Q: What surface does this minibinder cover on its target, bacterial 2-hydroxychromene-2-carboxylate isomerase?

The target sequence is: MNIATWYFDFVSPFAYLQNLRLEEFSSHIKIDRKPLLFAGLLKHWDSKGPAELPPKRLFTYRHVQWMADRLDIPLRFPDSHPFNPIPLLRLCIAAGCSNKAVDSIFKCIWEEGLVFDDPDHWNTFCNAVGLSVFEANELISKPEIKSELITNGENAIKRAVFGVPTLIVDGQLFWGYDSTSLVLDYLTNSGLFNSPAMKRLETLPDKE

The starting binder is: SRDKLAELIQRMIDAETIDEFEAIFQELIDYAKENVGYDTANDDDESKLLDVMEASAYIHVYGGEENAETLADTLVN

The predicted pose of the binder on its target:
């Protein structure tokens, strides 16, 4: 069974929604969930996220809330967005990036609306991944935990990842929650990109 | 020493490529070892340097209350 890499940051509500759908791929691929800092991708590619473009920000928030509501998925925006995700990304690594740890942290943020900078909320995040605050703080202070987060981002950039969430399978890059159905179709038809219409896209002129 | 650290961190924040960022980070490490007494084999010292590295990427994109000066303070305190 092929191993695919799913790059995510907890700052993304679209990653929250796609995480709930990753099991739909499980008959075809095994998914390795790798946290990274989205701000690092934006810095490298000299780009802005949707929340950093004021006219795009409100629409983006409405769109993802509407998607969650239509799917009967609980979603409560944290009071602060974008929030600093670094401690939560490190916590996820410290907990072994298990499916349960990833699910639990996403739920605290996007179902319950918690942000880590409240000490009561930090305790909740730590307990959600099965750690005491003392254990969590000890683990996330370790250089190997911090280095793994940095390395995940550097490796993603080398693989041309430019946003989150992103699934890479067979070297094919599928960006965004909106690509979920495209992934499903690709997994049942690996020749999907070989049609004449798809092949033509590879040589479209670059107009600057 | 604090002023030089802040200068290097500001250059990390302003870096436009991963190669440039990594090169400046190595300059920061070297300076901290030679002038602040850092030892990258010491977990606490390495941990502080990695915090500065990650915060620099965050500040580049989002800004915030932290800046090159406050990050330099964390390395000397």

A: It covers a patch of helices and loops that mixes hydrophobic side chains, such as the target's Leu37, Pro143 and Ile150, with charged ones, such as Lys43, Arg90, Lys146 and Glu154. All structures and binding changes here are computed, not measured.

Q: Binder Asp43, in the third helix, rests against target Pro143. Does swapping aspartate 43 to methionine weaken the interaction?

A: Yes, it is predicted to weaken it. Methionine keeps the same contact and adds none, so it probably gives up a useful polar group for nothing. The start remains the incumbent, our best design so far.

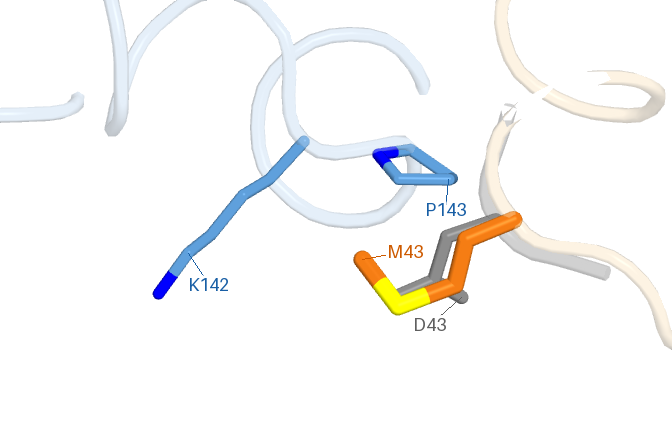
Binder aspartate 43 (gray) to methionine (orange), with target Lys142 and Pro143 in blue. Each close-up shows one of several predicted models, with close polar atoms joined by dashes; the discussion ignores those that don't recur across predictions.

Q: Binder Glu16, in a loop, grazes target Lys43 and His44. Does glutamate 16 to glycine make the binder stickier?

A: Yes, stickier in the model, and this candidate becomes the incumbent. Glycine makes no lasting target contact, so contacts don't explain the gain. It may let the loop turn more easily.

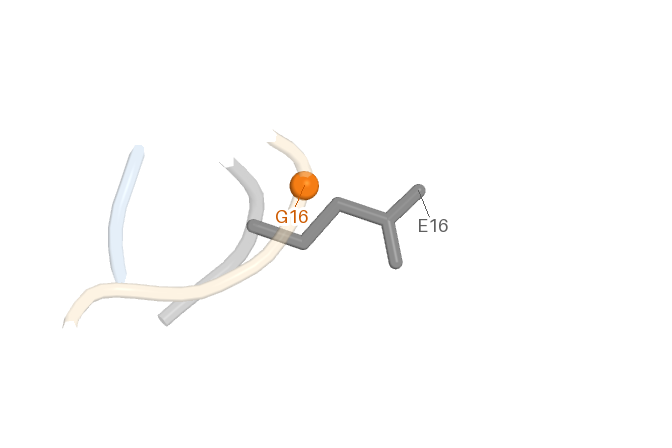
Binder glutamate 16 to glycine, with no target residue close enough to draw.

Q: Binder Ser47, in the third helix, hydrogen-bonds to the target's Ser141 backbone and Lys146. Is binding better with serine 47 to tyrosine?

A: No, it is predicted to be far worse. The model cannot place this candidate reliably; the ring is probably too large for serine's niche.

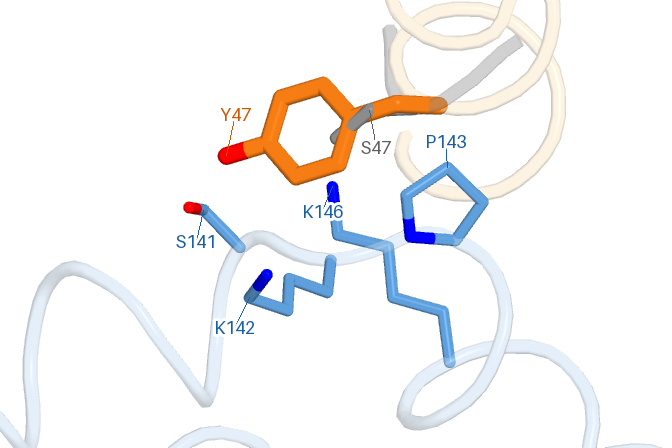
Binder serine 47 to tyrosine, with target Ser141, Lys142, Pro143 and Lys146.

Q: Back at binder Asp43, against target Pro143, what does aspartate 43 to leucine do?

A: It impairs predicted binding. Leucine still meets that proline, and binder Glu54 gains contact with target Leu149. As with methionine, a hydrophobic side chain seems ill suited here.

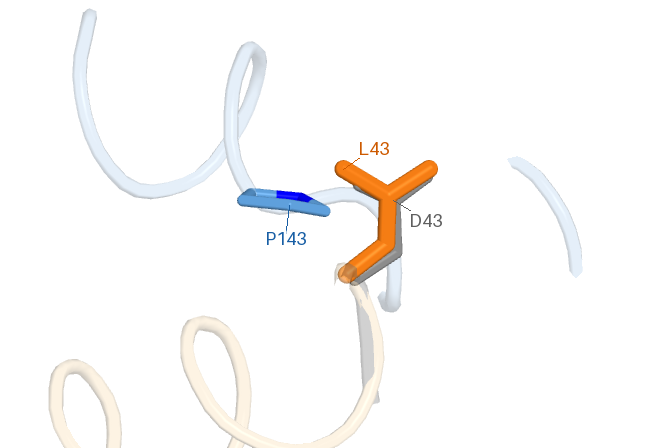
Binder aspartate 43 to leucine, with target Pro143.

Q: At that same contact with target Pro143, does aspartate 43 to arginine weaken the interaction?

A: No, the modelled interaction is essentially unaffected, and the incumbent stays. Arginine keeps the proline contact and adds a salt bridge to target Glu144, without net benefit. The position may be exposed to water, suiting either charge better than a hydrophobic group.

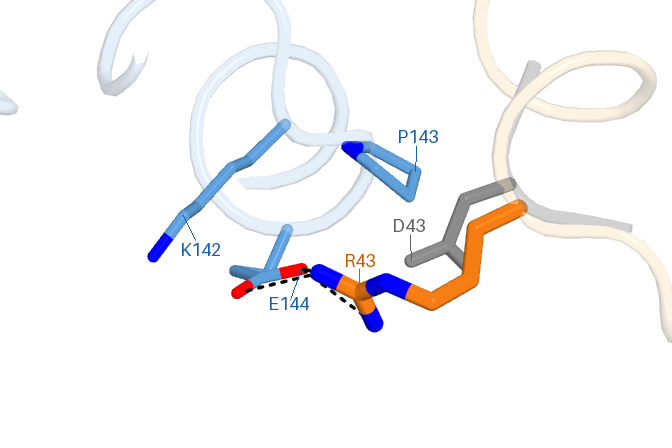
Binder aspartate 43 to arginine, with target Lys142, Pro143 and Glu144.

Q: Binder Glu54, in the third helix, forms a salt bridge with target Arg90 and touches target Ile150. Does glutamate 54 to lysine make the binder stickier?

A: No, it is expected to be far less sticky. No dependable bound arrangement emerges. Reversing the charge likely turns attraction to that arginine into repulsion.

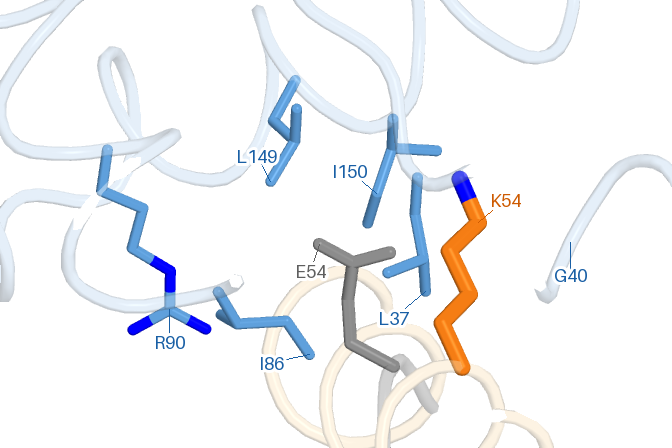
Binder glutamate 54 to lysine, with target residues including Leu37, Ile86, Arg90 and Ile150.

Q: Binder Glu22, in the second helix, lies near target Glu154. Is binding better with glutamate 22 to arginine?

A: Yes, far better by prediction, making this the incumbent. Arginine forms a salt bridge with that glutamate, and trading repulsion for attraction likely drives the gain. Binder Thr17 and Ile18 also gain contacts with target His44, and Ile18 with target Ile157, while binder His60 loses its hydrogen bond to target Lys43.

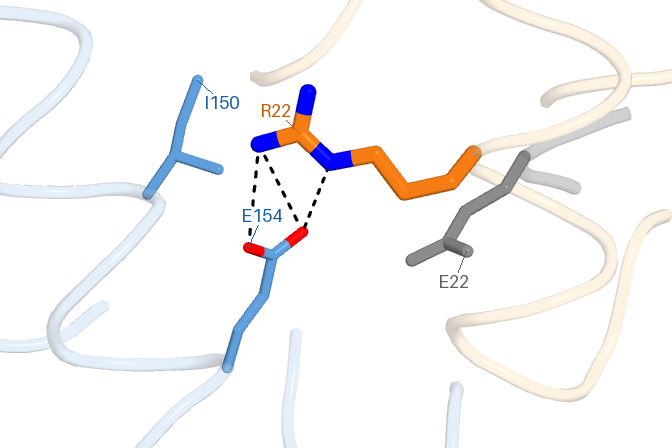
Binder glutamate 22 to arginine, with target Ile150 and Glu154.

Q: In this incumbent, binder Glu54 lies against target Leu37, Ile86 and Ile150. What does glutamate 54 to aspartate do?

A: It enhances computed binding, and the swap is kept. Aspartate holds those contacts and makes the salt bridge to target Arg90, which glutamate lacks in the preceding design's model. The shorter side chain may position the charge better.

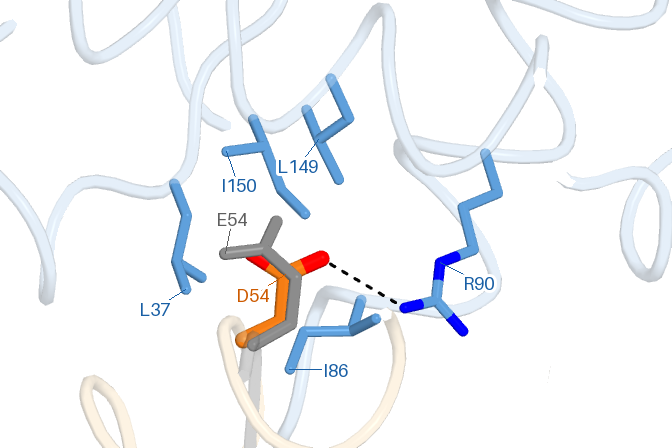
Binder glutamate 54 to aspartate, with target Leu37, Ile86, Arg90, Leu149 and Ile150.

Q: Binder Arg22 now pairs with target Glu154. Does arginine 22 to proline weaken the interaction?

A: Yes, the predicted interaction weakens. Proline has no stable target contact, and binder Asp54 loses touch with target Ile150, though contacts form elsewhere with target Lys43. The missing salt bridge is the likely cost, and proline may also strain the helix.

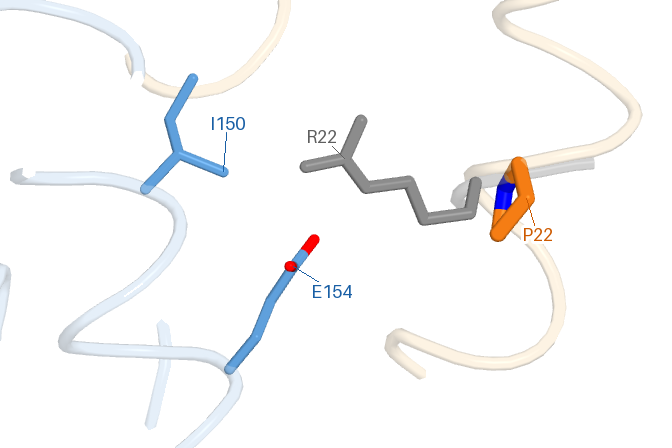
Binder arginine 22 to proline, with target Ile150 and Glu154.

Q: Binder Asp51, in the third helix, forms salt bridges with target Arg90 and Lys146. Does aspartate 51 to glutamine make the binder stickier?

A: No, far less sticky in the model, which finds no convincing placement for it. A neutral amide presumably cannot replace a negative charge between those positive side chains.

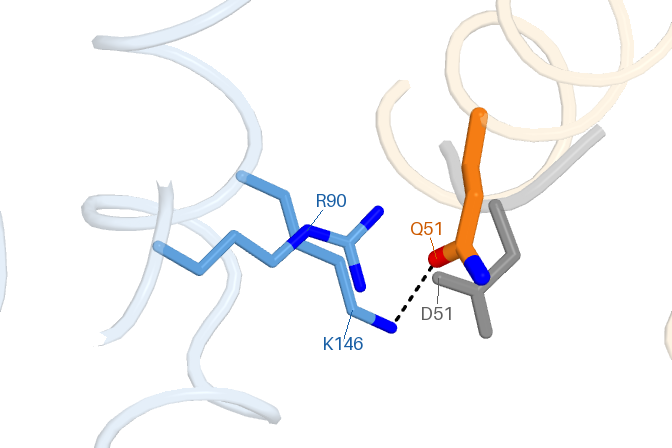
Binder aspartate 51 to glutamine, with target Arg90 and Lys146.

Q: Binder Ala57, on the same helix, brushes target Leu37, Ala39, Gly40 and Lys43. Is binding better with alanine 57 to glycine?

A: No, predicted binding is worse. Glycine only skims target Ala39 and Lys43. Binder Thr17 and Asp54 lose contact with target His44 and Leu37 respectively, although binder Val61 reaches target Glu52. Removing the methyl group may leave a gap and loosen the helix.

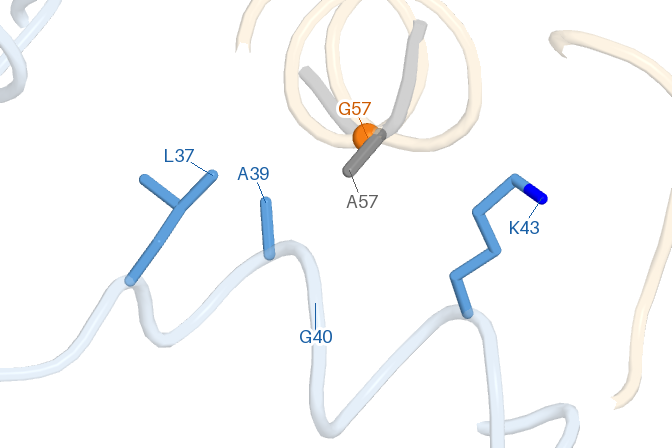
Binder alanine 57 to glycine, with target Leu37, Ala39, Gly40 and Lys43.

Q: Returning to binder Asp51, paired with target Arg90 and Lys146, what does aspartate 51 to tryptophan do?

A: It severely impairs predicted binding. The bound position is too uncertain to assign contacts. Bulk may hurt, but glutamine's similar result points to the lost charge.

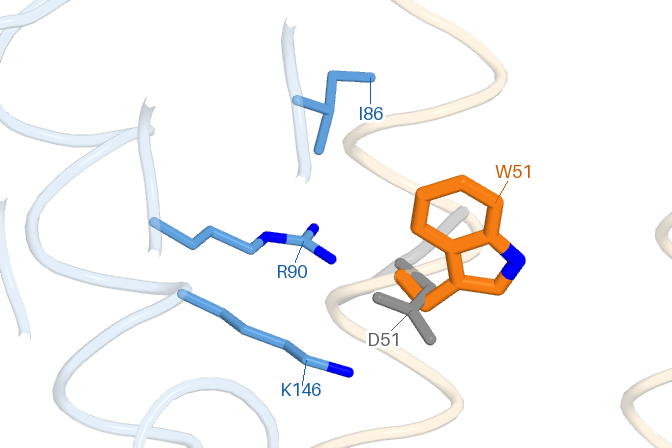
Binder aspartate 51 to tryptophan, overlaid on the incumbent's pose, with target Ile86, Arg90 and Lys146.

Q: With binder Arg22 bridging to target Glu154, does arginine 22 to glutamate weaken the interaction?

A: Yes, it greatly weakens the modelled interaction. Negative charges face each other again, and binder Thr17 loses contact with target His44. The drop exceeds proline's, suggesting that repulsion adds to the cost of losing the bridge.

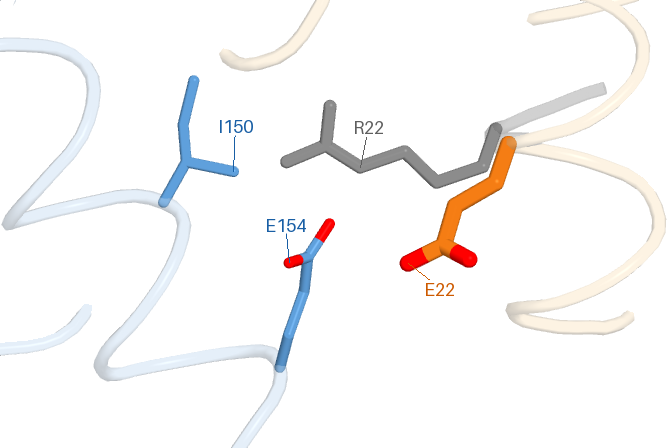
Binder arginine 22 to glutamate, with target Ile150 and Glu154.

Q: Binder Ser47 still hydrogen-bonds to target Ser141 and Lys146. Does serine 47 to threonine make the binder stickier?

A: No, it is predicted to be less sticky. Threonine keeps the hydrogen bonds and also touches target Pro143, so the contacts don't explain the loss. Its branched side chain may crowd the niche or suit the helix less well.

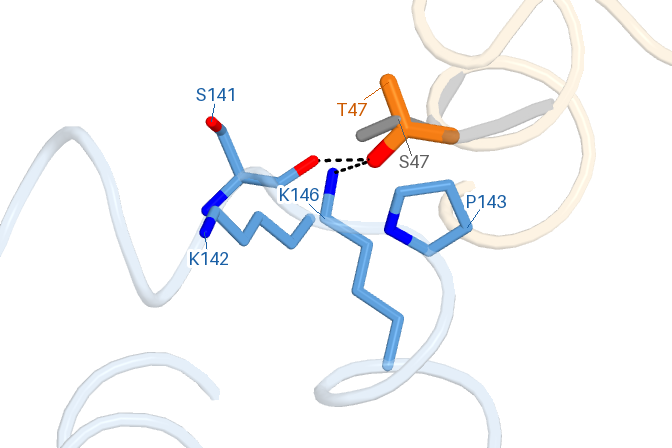
Binder serine 47 to threonine, with target Ser141, Lys142, Pro143 and Lys146.

Q: Binder Ala57 sits lightly against target Leu37, Ala39, Gly40 and Lys43. Is binding better with alanine 57 to leucine?

A: No, computed binding is far worse. Leucine presses on target Leu37, Gly40 and Lys43. Some contacts form elsewhere, but binder Thr17, Ile18 and Ser47 lose packing against target His44, Glu154 and Lys146 respectively. The extra bulk probably shifts the binder out of its fit.

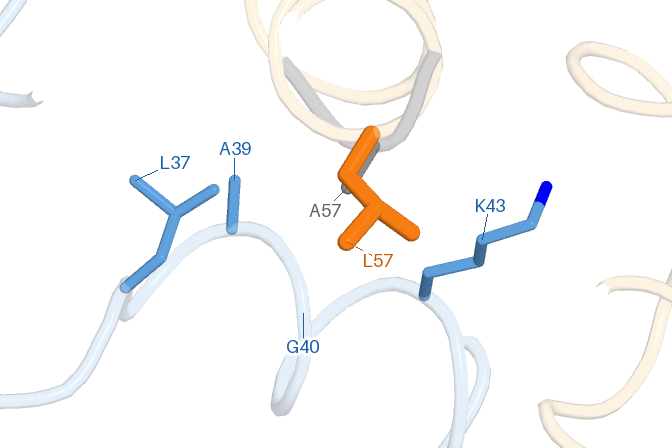
Binder alanine 57 to leucine, with target Leu37, Ala39, Gly40 and Lys43.

Q: Binder Glu46, in the third helix, leans on target Pro143. What does glutamate 46 to glutamine do?

A: It leaves predicted binding about unchanged, so the incumbent stays. Glutamine makes the same contact, suggesting that the charge matters little here.

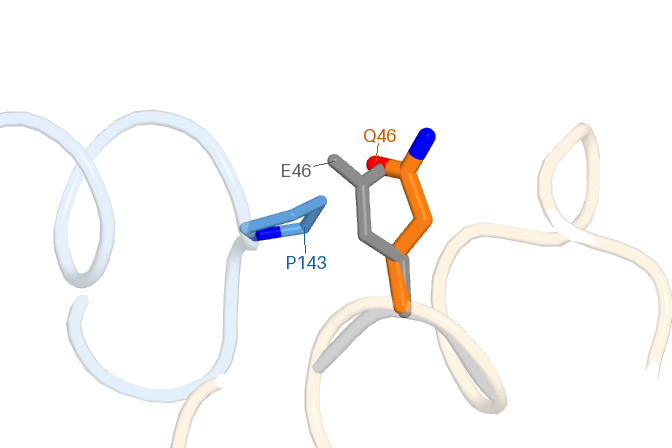
Binder glutamate 46 to glutamine, with target Pro143.

Q: Which candidate ranks best overall?

A: The one combining glutamate 16 to glycine, glutamate 22 to arginine and glutamate 54 to aspartate. It is predicted to bind far better than the start, with a confidently modelled interface.

Its sequence is: SRDKLAELIQRMIDAGTIDEFRAIFQELIDYAKENVGYDTANDDDESKLLDVMDASAYIHVYGGEENAETLADTLVN

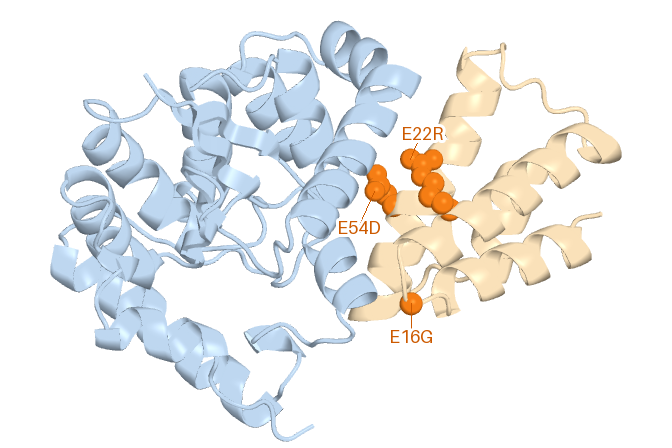
The whole final complex, with the target pale blue, the binder pale orange and side chains that differ from the start as orange spheres.

Q: What does this target want from a binder?

A: The predictions favor complementary charges: binder Asp51 against target Arg90 and Lys146, binder Asp54 against target Arg90, and binder Arg22 against target Glu154. They also favor small side chains at close approaches, namely serine at binder position 47 and alanine at 57, along with glycine in the loop at 16.

Binder Leu50, Met53, Tyr58, Val61 and Tyr62 supply hydrophobic and aromatic packing in the model, though no swap tests them. Binder position 46 tolerates glutamine, and 43 accepts aspartate or arginine.

On the binder, the predictions argue against hydrophobic residues at 43, anything larger than serine at 47, losing the charge at 51, reversing it at 54, glycine or bulk at 57, and an acid or proline at 22.